# A nanobody at the helical face of a Reyranella acyl carrier protein

## The target and its site

The target is an acyl carrier protein from Reyranella, and the sequence used here may be one domain of it. Proteins of this family carry growing acyl chains during fatty acid synthesis.

Target sequence: MSIKVTEQGVREIIAGVVERVCTDDLQASEDFYDFGFDSLDHAQILMRIEEVFGVLIAEDDLDDCRSIEAIIEYAARPVGQAC

The binder is a nanobody, a single antibody domain that meets its target mainly through three loops, CDR1, CDR2 and CDR3.

Starting nanobody: QVQLQESGGGLVQAGGSLRLSCAASGGTSRIVVMAWFRQAPGKAREFAAGILLYGGQTDYEDSVKGRFTISRDNAKNTMYLQMNSLKPEDTAVYYCAAQLKPRGLHMDLPEDYDYWGKGTQVTVSS

Modelled complex:
């Protein structure tokens, strides 16, 4: 069975990366920077997503992955598909 | 660094149930996947069940689907294997194992696991 990127999985990663703040109120569609994460938080979240789920996030696509929902949608698309 | 300790093995009659536990300690925040493997006498160690600790996705070997249930308790750093409807062919040493980084998108390859418990014997009599 393949490991899939799920909302609960992403939420658990975010909670582990930014332990200093409570993220229970982070909505799946909410932009990470609007919620209050900085660029280090964002980079660490995406690195951990790649490590845990085996997703490859291209450097040019990092700004497209700024919410839980965006990460899930990115992981579900075929390799090479334009946004 | 990571230490895994199995418990709950024993002797049970066919059709019976057992619940195995695996307590993890040391460096446990880095664990991504935990799994149960089993090794029958004279056979290779084979995958039984696995769980991704982020999101709770599970996978099972076909021969145990519907009979075995893997679960976890993150507060206690403990993984469980509920084994129902046991058969004599389930007799094996059951090993808990942990991955710190997945190798690909699967849980069932023993070479991908970084830490192993000592094993607990499960014997199913007819």
């Amino acid at each position: 069975m393949s490991i899939k990127v799920t909302e609960q999985g992403v939420r658990e990663i975010i909670a582990g990366v930014v332990e200093r703040v409570c993220t229970d109120d982070l909505q799946a569609s909410e932009d990470f920077y609007d919620f209050g994460f900085d660029s280090l938080d964002h980079a660490q979240i995406l690195m951990r997503i790649e490590e845990v789920f085996g997703v490859l996030i291209a450097e040019d696509d990092l700004d497209d992955c700024r919410s839980i929902e965006a990460i899930i949608e990115y992981a579900a698309r075929p390799v090479g598909q334009a946004c | 660094q990571v230490q895994l300790q199995e418990s709950g093995g024993g002797l049970v009659q066919a059709g019976g149930s057992l619940r195995l536990s695996c307590a993890a300690s040391g460096g446990t925040s880095r664990i991504v996947v935990m799994a149960w493997f089993r090794q029958a006498p004279g056979k290779a160690r084979e995958f039984a069940a696995g769980i991704l600790l982020y999101g709770g996705q599970t996978d099972y070997e076909d021969s145990v689907k519907g009979r075995f249930t893997i679960s976890r308790d993150n507060a206690k750093n403990t993984m469980y294997l509920q084994m129902n409807s046991l058969k004599p062919e389930d007799t094996a040493v059951y090993y808990c194992a942990a991955q710190l980084k997945p190798r690909g998108l699967h849980m069932d390859l023993p070479e991908d696991y970084d830490y192993w418990g000592k094993g607990t014997q499960v014997t199913v009599s007819s």

Residue numbers count along each chain as shown, not by an antibody numbering scheme. Every structure, contact and ranking below is computed; nothing has been measured in the laboratory.

The site on the target combines two helical stretches with nearby loops. One stretch runs from Q8 through E12 and I13 to G16, and the other includes R48, E51, V52 and F53. The N-terminal segment, M1 to T6, lies alongside, and E19 and G54 complete the site. The surface is therefore mixed: I3, I13, V52 and F53 are hydrophobic, while E12, E19, R48 and E51 carry charge.

In the starting model, CDR2 makes many of the contacts. L52 packs against I3 and F53, and Y54 packs on E12, I13 and V52 while hydrogen-bonding to R48. The backbone of G55 bonds to E12, Q57 reaches K4, and D59 touches M1. From CDR1, V32 meets V52. From CDR3, P102 also meets V52, and L105 pairs with I3 through backbone atoms. R72, in the framework, forms a salt bridge with E12.

Each round applies one or more substitutions to the working design, which changes only when a variant ranks higher.

## CDR2 and CDR3 across the hydrophobic patch

Round 1 combines R30Y in CDR1 with Y54H and T58K in CDR2. The variant ranks lower than the working design, which is kept. Before the change, Y54 packs on E12, I13 and V52 and bonds to R48, R30 only grazes R48, and T58 has no steady contact. The new model is too uncertain to show what replaces these contacts. Y54 has the most to lose, but the round does not separate the three substitutions.

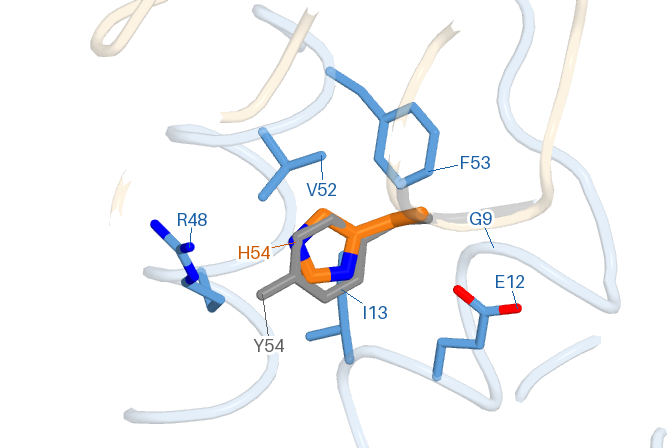
Close-up of Y54H, with the old side chain in gray, the new one in orange and target residues, including E12, I13, R48 and V52, in blue. Dashes in these pictures mark polar contacts in a single prediction; the text counts only contacts that most of the models share.

Round 2 makes a single substitution in CDR2, L52E. It ranks lower, and the working design stands. L52 packs on the target's I3 and F53, both hydrophobic. Glutamate puts a negative charge where a greasy side chain sat, which probably suits these neighbors poorly. The variant's pose is not settled enough to read its contacts.

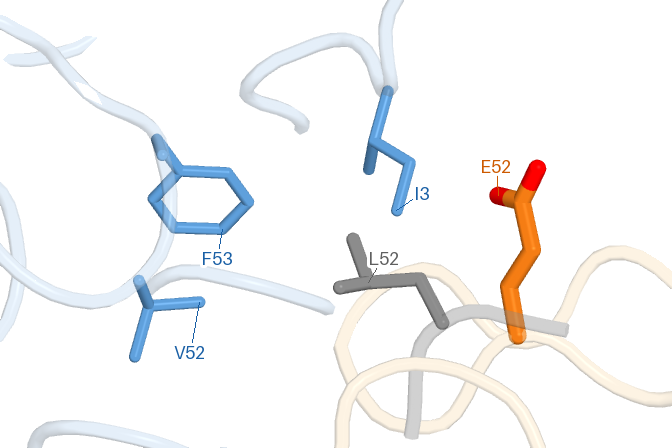
Close-up of L52E beside target residues I3, V52 and F53.

Round 3 turns to CDR3 with P102Q. The variant ranks far higher and becomes the working design. P102 only packs on V52. In its place, Q102 packs on both V52 and F53, its side chain hydrogen-bonds to the backbone of V52, and its own backbone pairs with that of E51. A likely reason is that glutamine has a polar side chain able to make a hydrogen bond that proline's cannot.

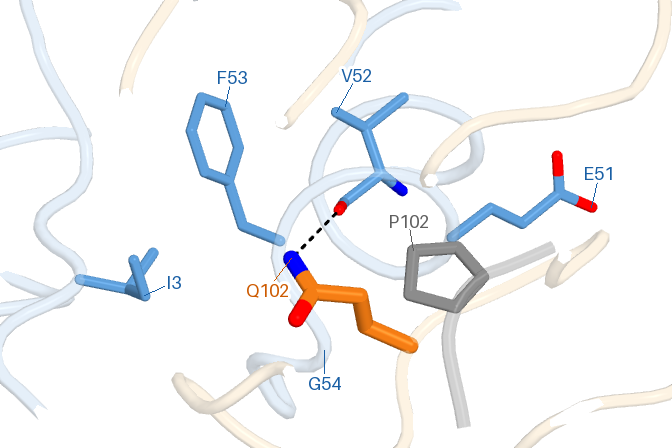
Close-up of P102Q with target residues I3, E51, V52, F53 and G54.

Round 4 makes Q57R in CDR2. By the model, this variant is much less likely to bind, so Q102 is carried forward with Q57 intact. The Q57 side chain packs on I3 and hydrogen-bonds to the backbone of K4. Arginine is larger and brings a positive charge close to the positively charged K4, a plausible source of trouble. No reliable pose emerges to show where R57 goes.

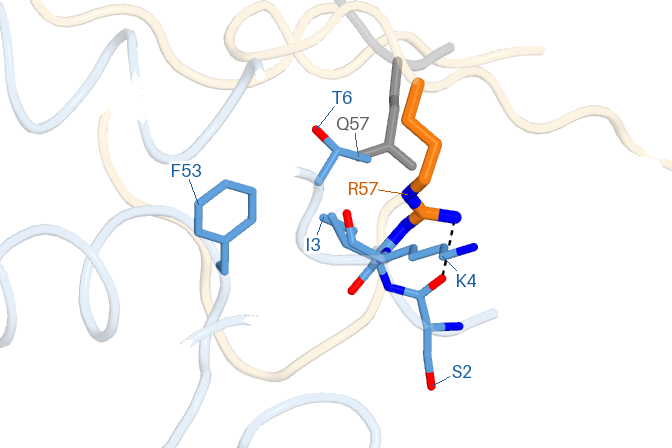
Close-up of Q57R near target residues S2, I3, K4, T6 and F53.

Round 5 joins L53T and Y54L in CDR2 to G104L in CDR3. The combination ranks far lower and is set aside. In the working design, L53 lies at the margin of E12 and G104 at the margin of F53 and G54, whereas Y54 is fully engaged with E12, I13, V52 and R48. Leucine cannot make tyrosine's side-chain hydrogen bond to R48, which may contribute. Still, the three changes come together, and the variant's placement is unclear.

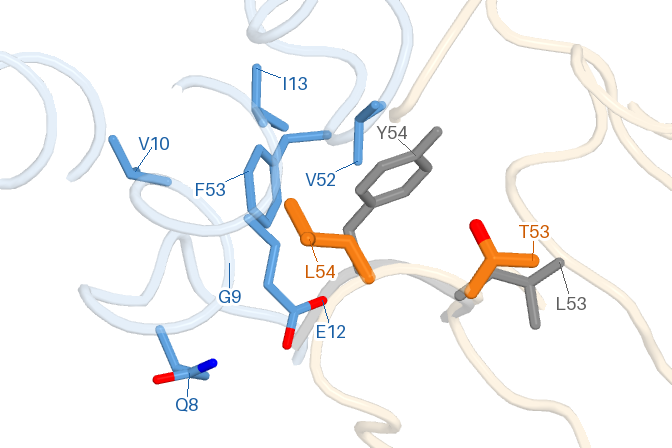
Close-up of Y54L and L53T, laid onto the earlier design's pose, with target residues including E12, I13, V52 and F53.

## Positions 102, 54 and 105

Round 6 revisits CDR3 with Q102T. The result is level with the working design, which keeps Q102. Threonine retains the backbone pairing with E51 and the side-chain hydrogen bond to the backbone of V52. It adds a bond to the backbone of G54 and packs on I3 and V52, but no longer on F53. Nearby, L105 regains its backbone pairing with I3 and touches S2. Threonine is smaller than glutamine but also polar, which may be why the exchange is nearly neutral.

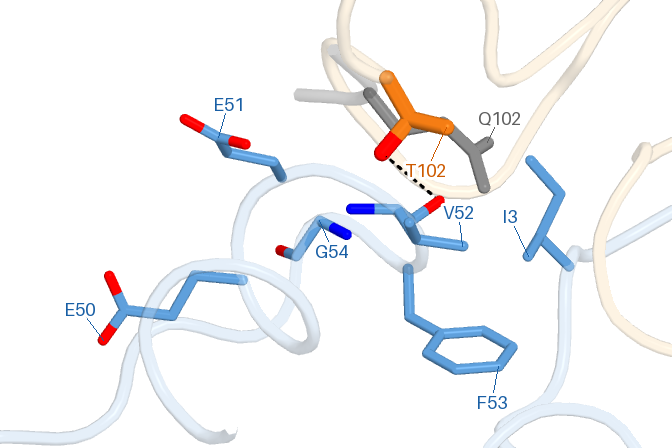
Close-up of Q102T with target residues I3, E51, V52, F53 and G54 among those drawn.

Round 7 tests Y54M alone. It ranks far below the working design and is not kept. Methionine still packs on E12, I13 and V52, so the hydrophobic contact survives. What disappears is the hydrogen bond to R48, which methionine's nonpolar side chain is poorly suited to replace. That loss is the likeliest explanation, even though L52 gains contact with V52 and L105 pairs with I3.

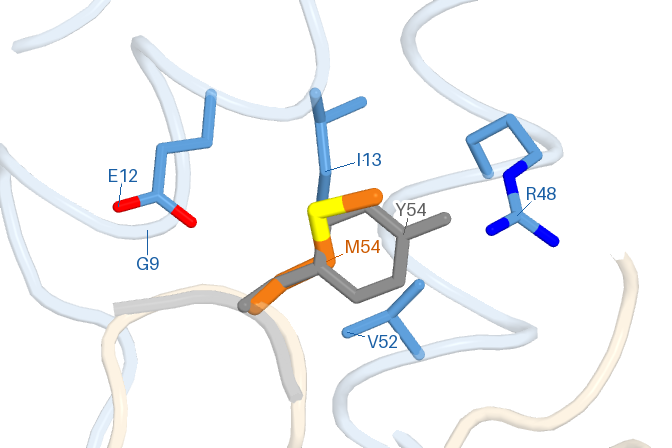
Close-up of Y54M with target residues G9, E12, I13, R48 and V52.

Round 8 places a larger aromatic residue at the same position, Y54W. The model again makes binding much less likely, and Y54 stays. W54 packs on the same three residues, E12, I13 and V52, but has no hydrogen bond to R48. Aromatic bulk alone therefore does not appear to stand in for tyrosine, whose hydroxyl group seems to matter here.

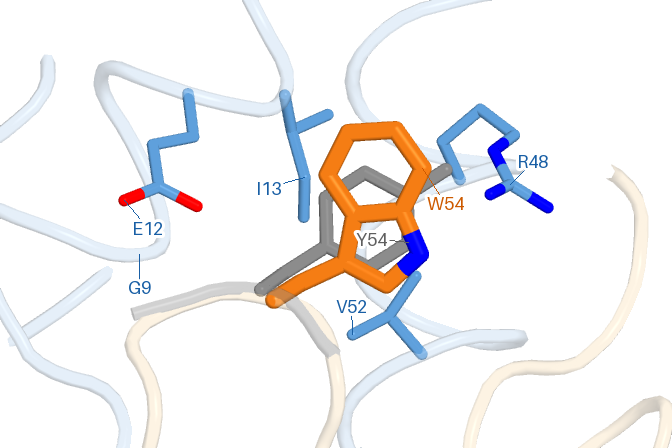
Close-up of Y54W with target residues G9, E12, I13, R48 and V52.

Round 9 makes L105P in CDR3. The variant ranks higher, and P105 enters the working design. L105 packs on I3, F53 and V55. Proline gives up that hydrophobic contact, touching S2 instead and pairing with I3 through the backbone. Elsewhere, L52 gains contact with I3, while Q102 loses its hydrogen bond to the backbone of V52. With gains and losses on both sides, the contacts do not clearly explain the improvement.

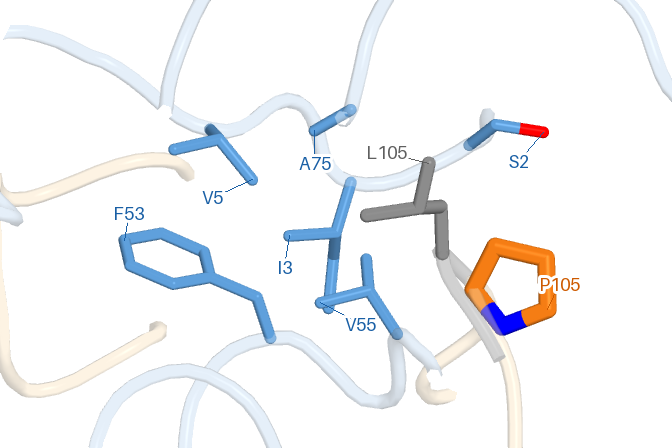
Close-up of L105P with target residues S2, I3, F53 and V55 among those drawn.

Round 10 brings together L53I in CDR2 with Q102A and P105F in CDR3. This set ranks far lower, leaving the working design unchanged. I53 stays at the edge of E12, as L53 does. A102 keeps the backbone pairing with E51 and the contact with F53, but its smaller side chain no longer packs on V52. F105 keeps the backbone pairing with I3 and adds packing on I3 and V55, while Q57 loses its contact with I3. Which substitution does the harm cannot be told.

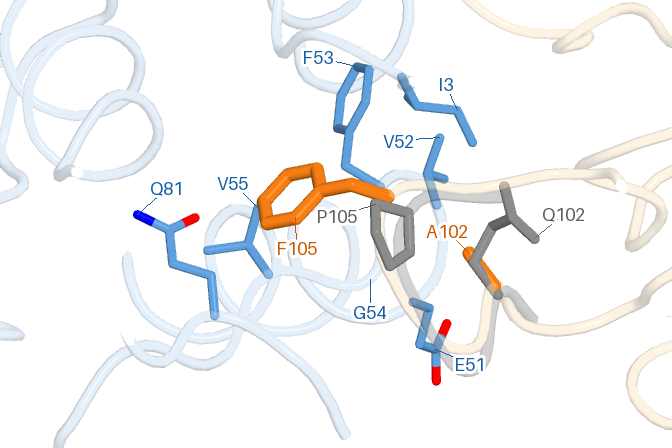
Close-up of P105F and Q102A with target residues including I3, E51, V52, F53 and V55.

## CDR2 beside E12, and CDR1 near E19 and R48

Round 11 isolates position 53 with L53H. It ranks far lower, so L53 remains. Both the old leucine and the new histidine only skim E12, and no other contact changes. The contacts therefore offer no explanation for so large a drop.

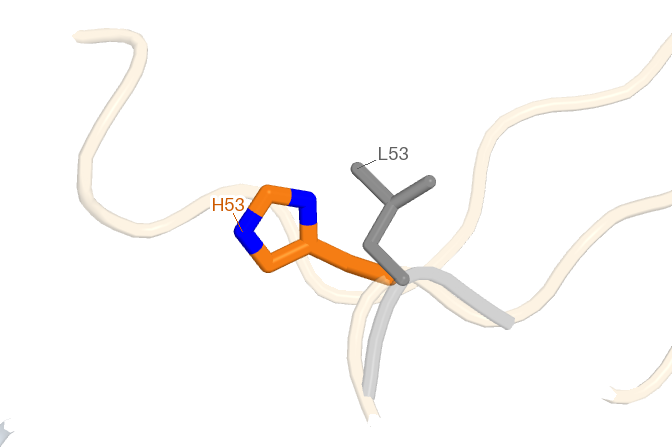
Close-up of L53H, where no target residue is close enough to be drawn.

Round 12 makes Y54E. By the model it is much less likely to bind than the working design, which stands. E54 still packs on I13 and V52, but it sets a negative charge near the target's negatively charged E12 and lacks the bond to R48. Repulsion between like charges is a reasonable inference. Q57 also loses its contact with I3.

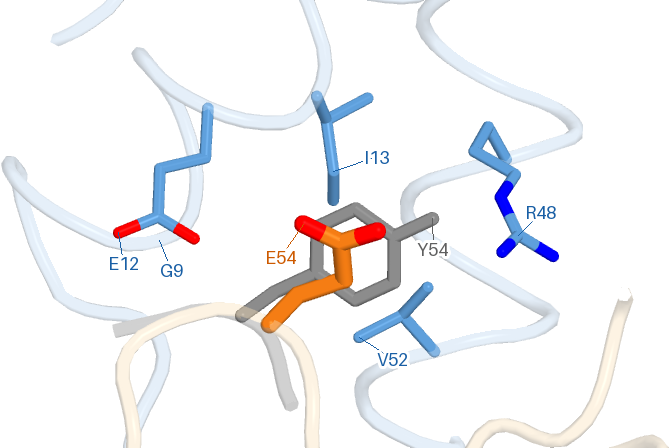
Close-up of Y54E with target residues G9, E12, I13, R48 and V52.

Round 13 combines S29R and I31L in CDR1 with Q102V in CDR3. The trio ranks higher and becomes the working design. S29 has only marginal contact with R48, while R29 forms a salt bridge with E19, an attraction between opposite charges. Neither I31 nor L31 has a steady contact. V102 keeps the backbone pairing with E51 and packs on I3, V52, F53 and G54, though L52 and Q57 lose contact with I3. The new contacts at 29 and 102 look favorable, but the gain belongs to the group.

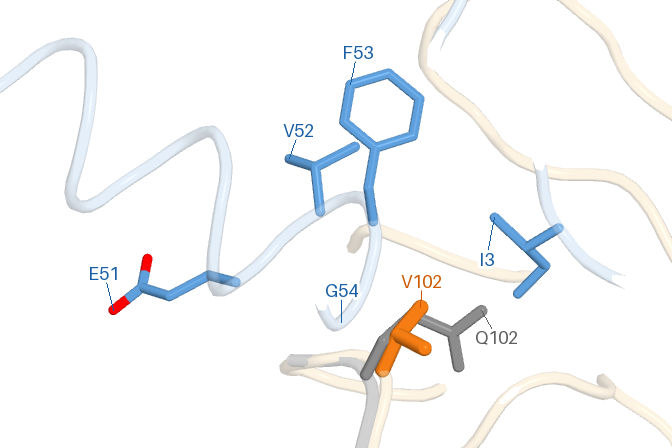
Close-up of Q102V with target residues I3, E51, V52, F53 and G54.

Round 14 groups R30H, Y54F and P105S. The variant ranks lower, and all three original residues stay. R30 sits near the like-charged R48 but forms a salt bridge with E51; H30 merely brushes R48. F54 keeps the packing on E12, I13 and V52 but, without a hydroxyl group, loses the hydrogen bond to R48. S105 preserves the backbone pairing with I3. The losses at 30 and 54 both fit the lower rank, and their shares cannot be separated.

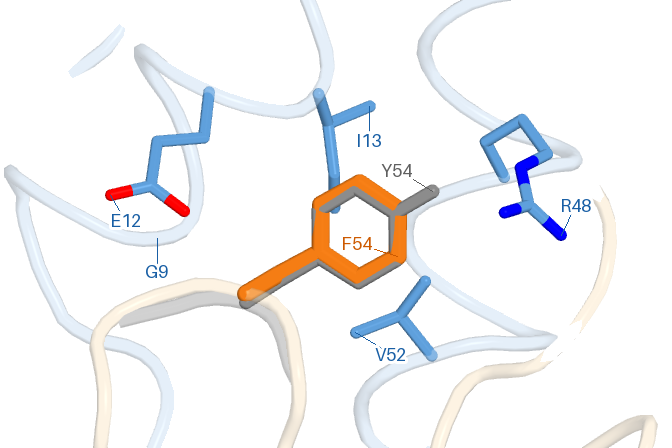
Close-up of Y54F with target residues G9, E12, I13, R48 and V52.

Round 15 returns to position 53 with L53Y. It falls far below the working design and is dropped. Y53, like L53, has only slight contact with E12. Once more the listed contacts do not account for the size of the penalty.

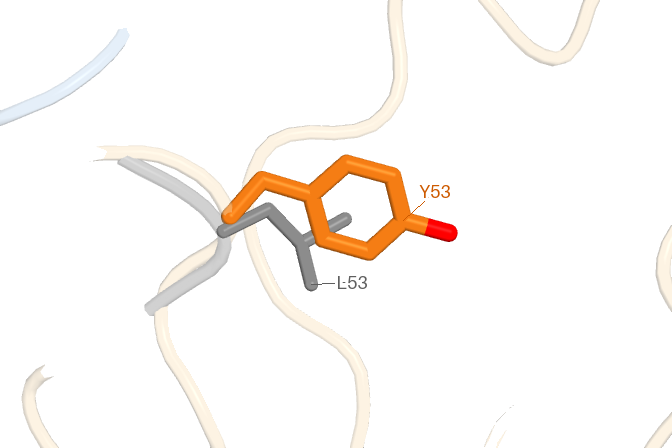
Close-up of L53Y, where no target residue is close enough to be drawn.

Round 16 unites R30T in CDR1 with G55F and D59E in CDR2. The variant ranks far lower and is not carried forward. In the working design, R30 has its salt bridge with E51, the backbone of G55 bonds to E12, and the side chain of D59 bonds to the backbone of M1. Phenylalanine is much bulkier than glycine and may crowd the site. However, the pose is unresolved and the substitutions are not tested apart.

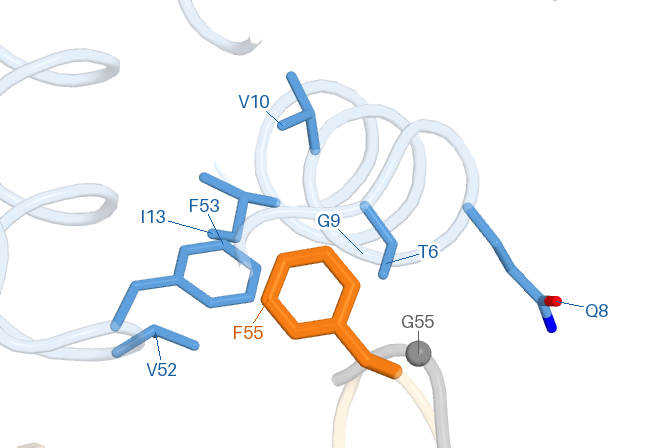
Close-up of G55F, laid onto the earlier design's pose, with target residues including Q8, G9, I13, V52 and F53.

## V32 and the charged rim

Round 17 makes V32R in CDR1. The model ranks it far lower, so V32 stays. V32 packs on V52; R32 instead hydrogen-bonds to the backbone of V52 through its side chain. L52 and H106 gain contacts with I3 and M1, but K101 loses its contact with E51, and V102 loses both its packing on I3 and its backbone pairing with E51. A large, charged side chain probably fits poorly against this hydrophobic neighbor.

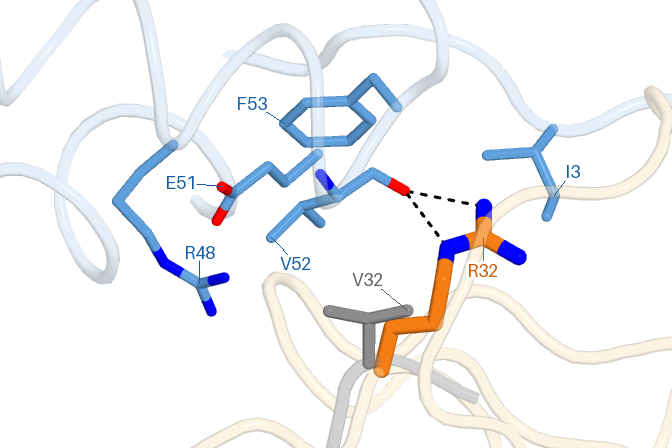
Close-up of V32R with target residues I3, R48, E51, V52 and F53.

Round 18 tries a smaller change at the same place, V32T. It ranks about even with the working design, which is retained. Threonine is close to valine in size and still packs on V52. The backbones of R29 and L31 gain hydrogen bonds to R48, and Y54 now packs on R48 as well. The similar size may explain why a polar group is tolerated here.

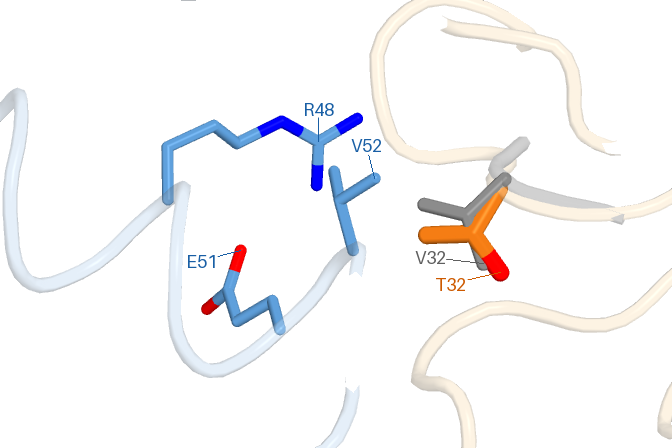
Close-up of V32T with target residues R48, E51 and V52.

Round 19 combines R29S in CDR1 with K101R and L109S in CDR3. It ranks much the same as the working design, which is unchanged. S29 gives up the salt bridge with E19 and only skirts R48. R101 packs on E51 as K101 does, keeping the positive charge, and position 109 has no steady contact either way. The E19 salt bridge may therefore add little, although another change in the group could be masking its loss.

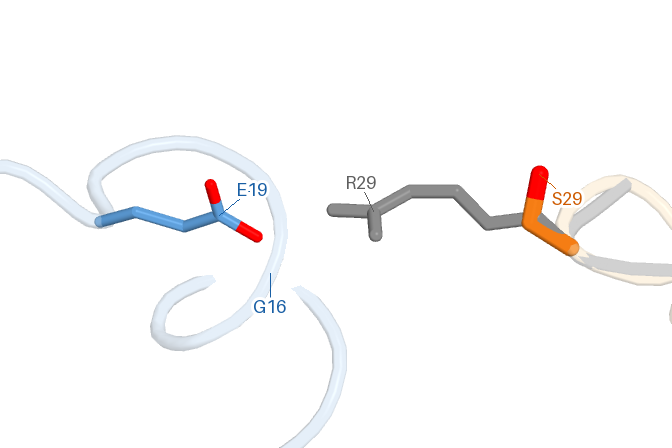
Close-up of R29S with target residues G16 and E19.

## The final interface

The best design is the variant from round 13. It differs from the start by S29R, I31L, P102V and L105P, and it ranks far higher than the starting nanobody, with a confidently predicted interface.

Final nanobody: QVQLQESGGGLVQAGGSLRLSCAASGGTRRLVVMAWFRQAPGKAREFAAGILLYGGQTDYEDSVKGRFTISRDNAKNTMYLQMNSLKPEDTAVYYCAAQLKVRGPHMDLPEDYDYWGKGTQVTVSS

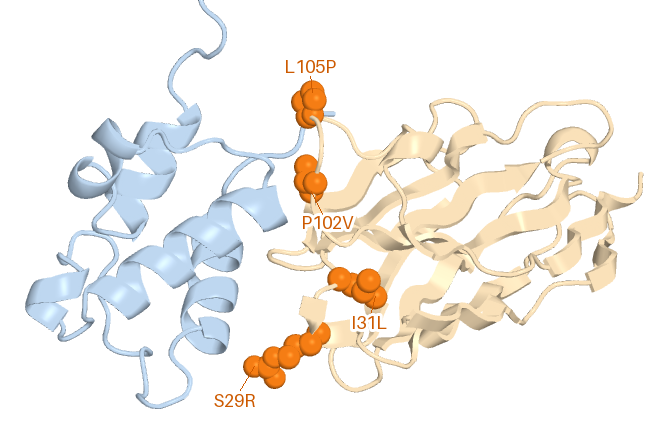
The whole final complex, with the target in pale blue, the binder in pale orange and the side chains that differ from the start as orange spheres.

## What this target wants from a binder

The predictions favor a tyrosine at position 54. It packs on E12, I13 and V52 and bonds to R48, and all six replacements tried rank lower. Methionine, tryptophan and glutamate do so as single substitutions. The first two keep the packing, which suggests that the polar contact with R48 matters too.

At position 102, the predictions favor a side chain that meets V52 while the backbone pairs with E51. Glutamine clearly improves on proline, threonine matches glutamine, and valine arrives in a successful group. Alanine fails only in a group, so its own effect is unknown.

Near I3 and F53, a hydrophobic residue at 52 is preferred to glutamate. At 32, a small side chain against V52 is preferred: valine and threonine rank alike, while arginine ranks far lower. At 57, glutamine is preferred to arginine, whose positive charge would sit near K4. At 105, proline outranks leucine, for reasons the contacts leave open; phenylalanine and serine appear only in lower-ranking groups.

Leucine is best left at 53. Histidine and tyrosine each cost a great deal there, despite little visible contact with the target. R30, G55 and D59 are also safer kept, though the evidence comes only from grouped changes. Positive charge near E19 and E51 is reasonable chemistry, but the E19 salt bridge does not look essential. Above all, the predictions advise against placing negative charge beside E12 or in the hydrophobic patch, and against bulky charge facing V52.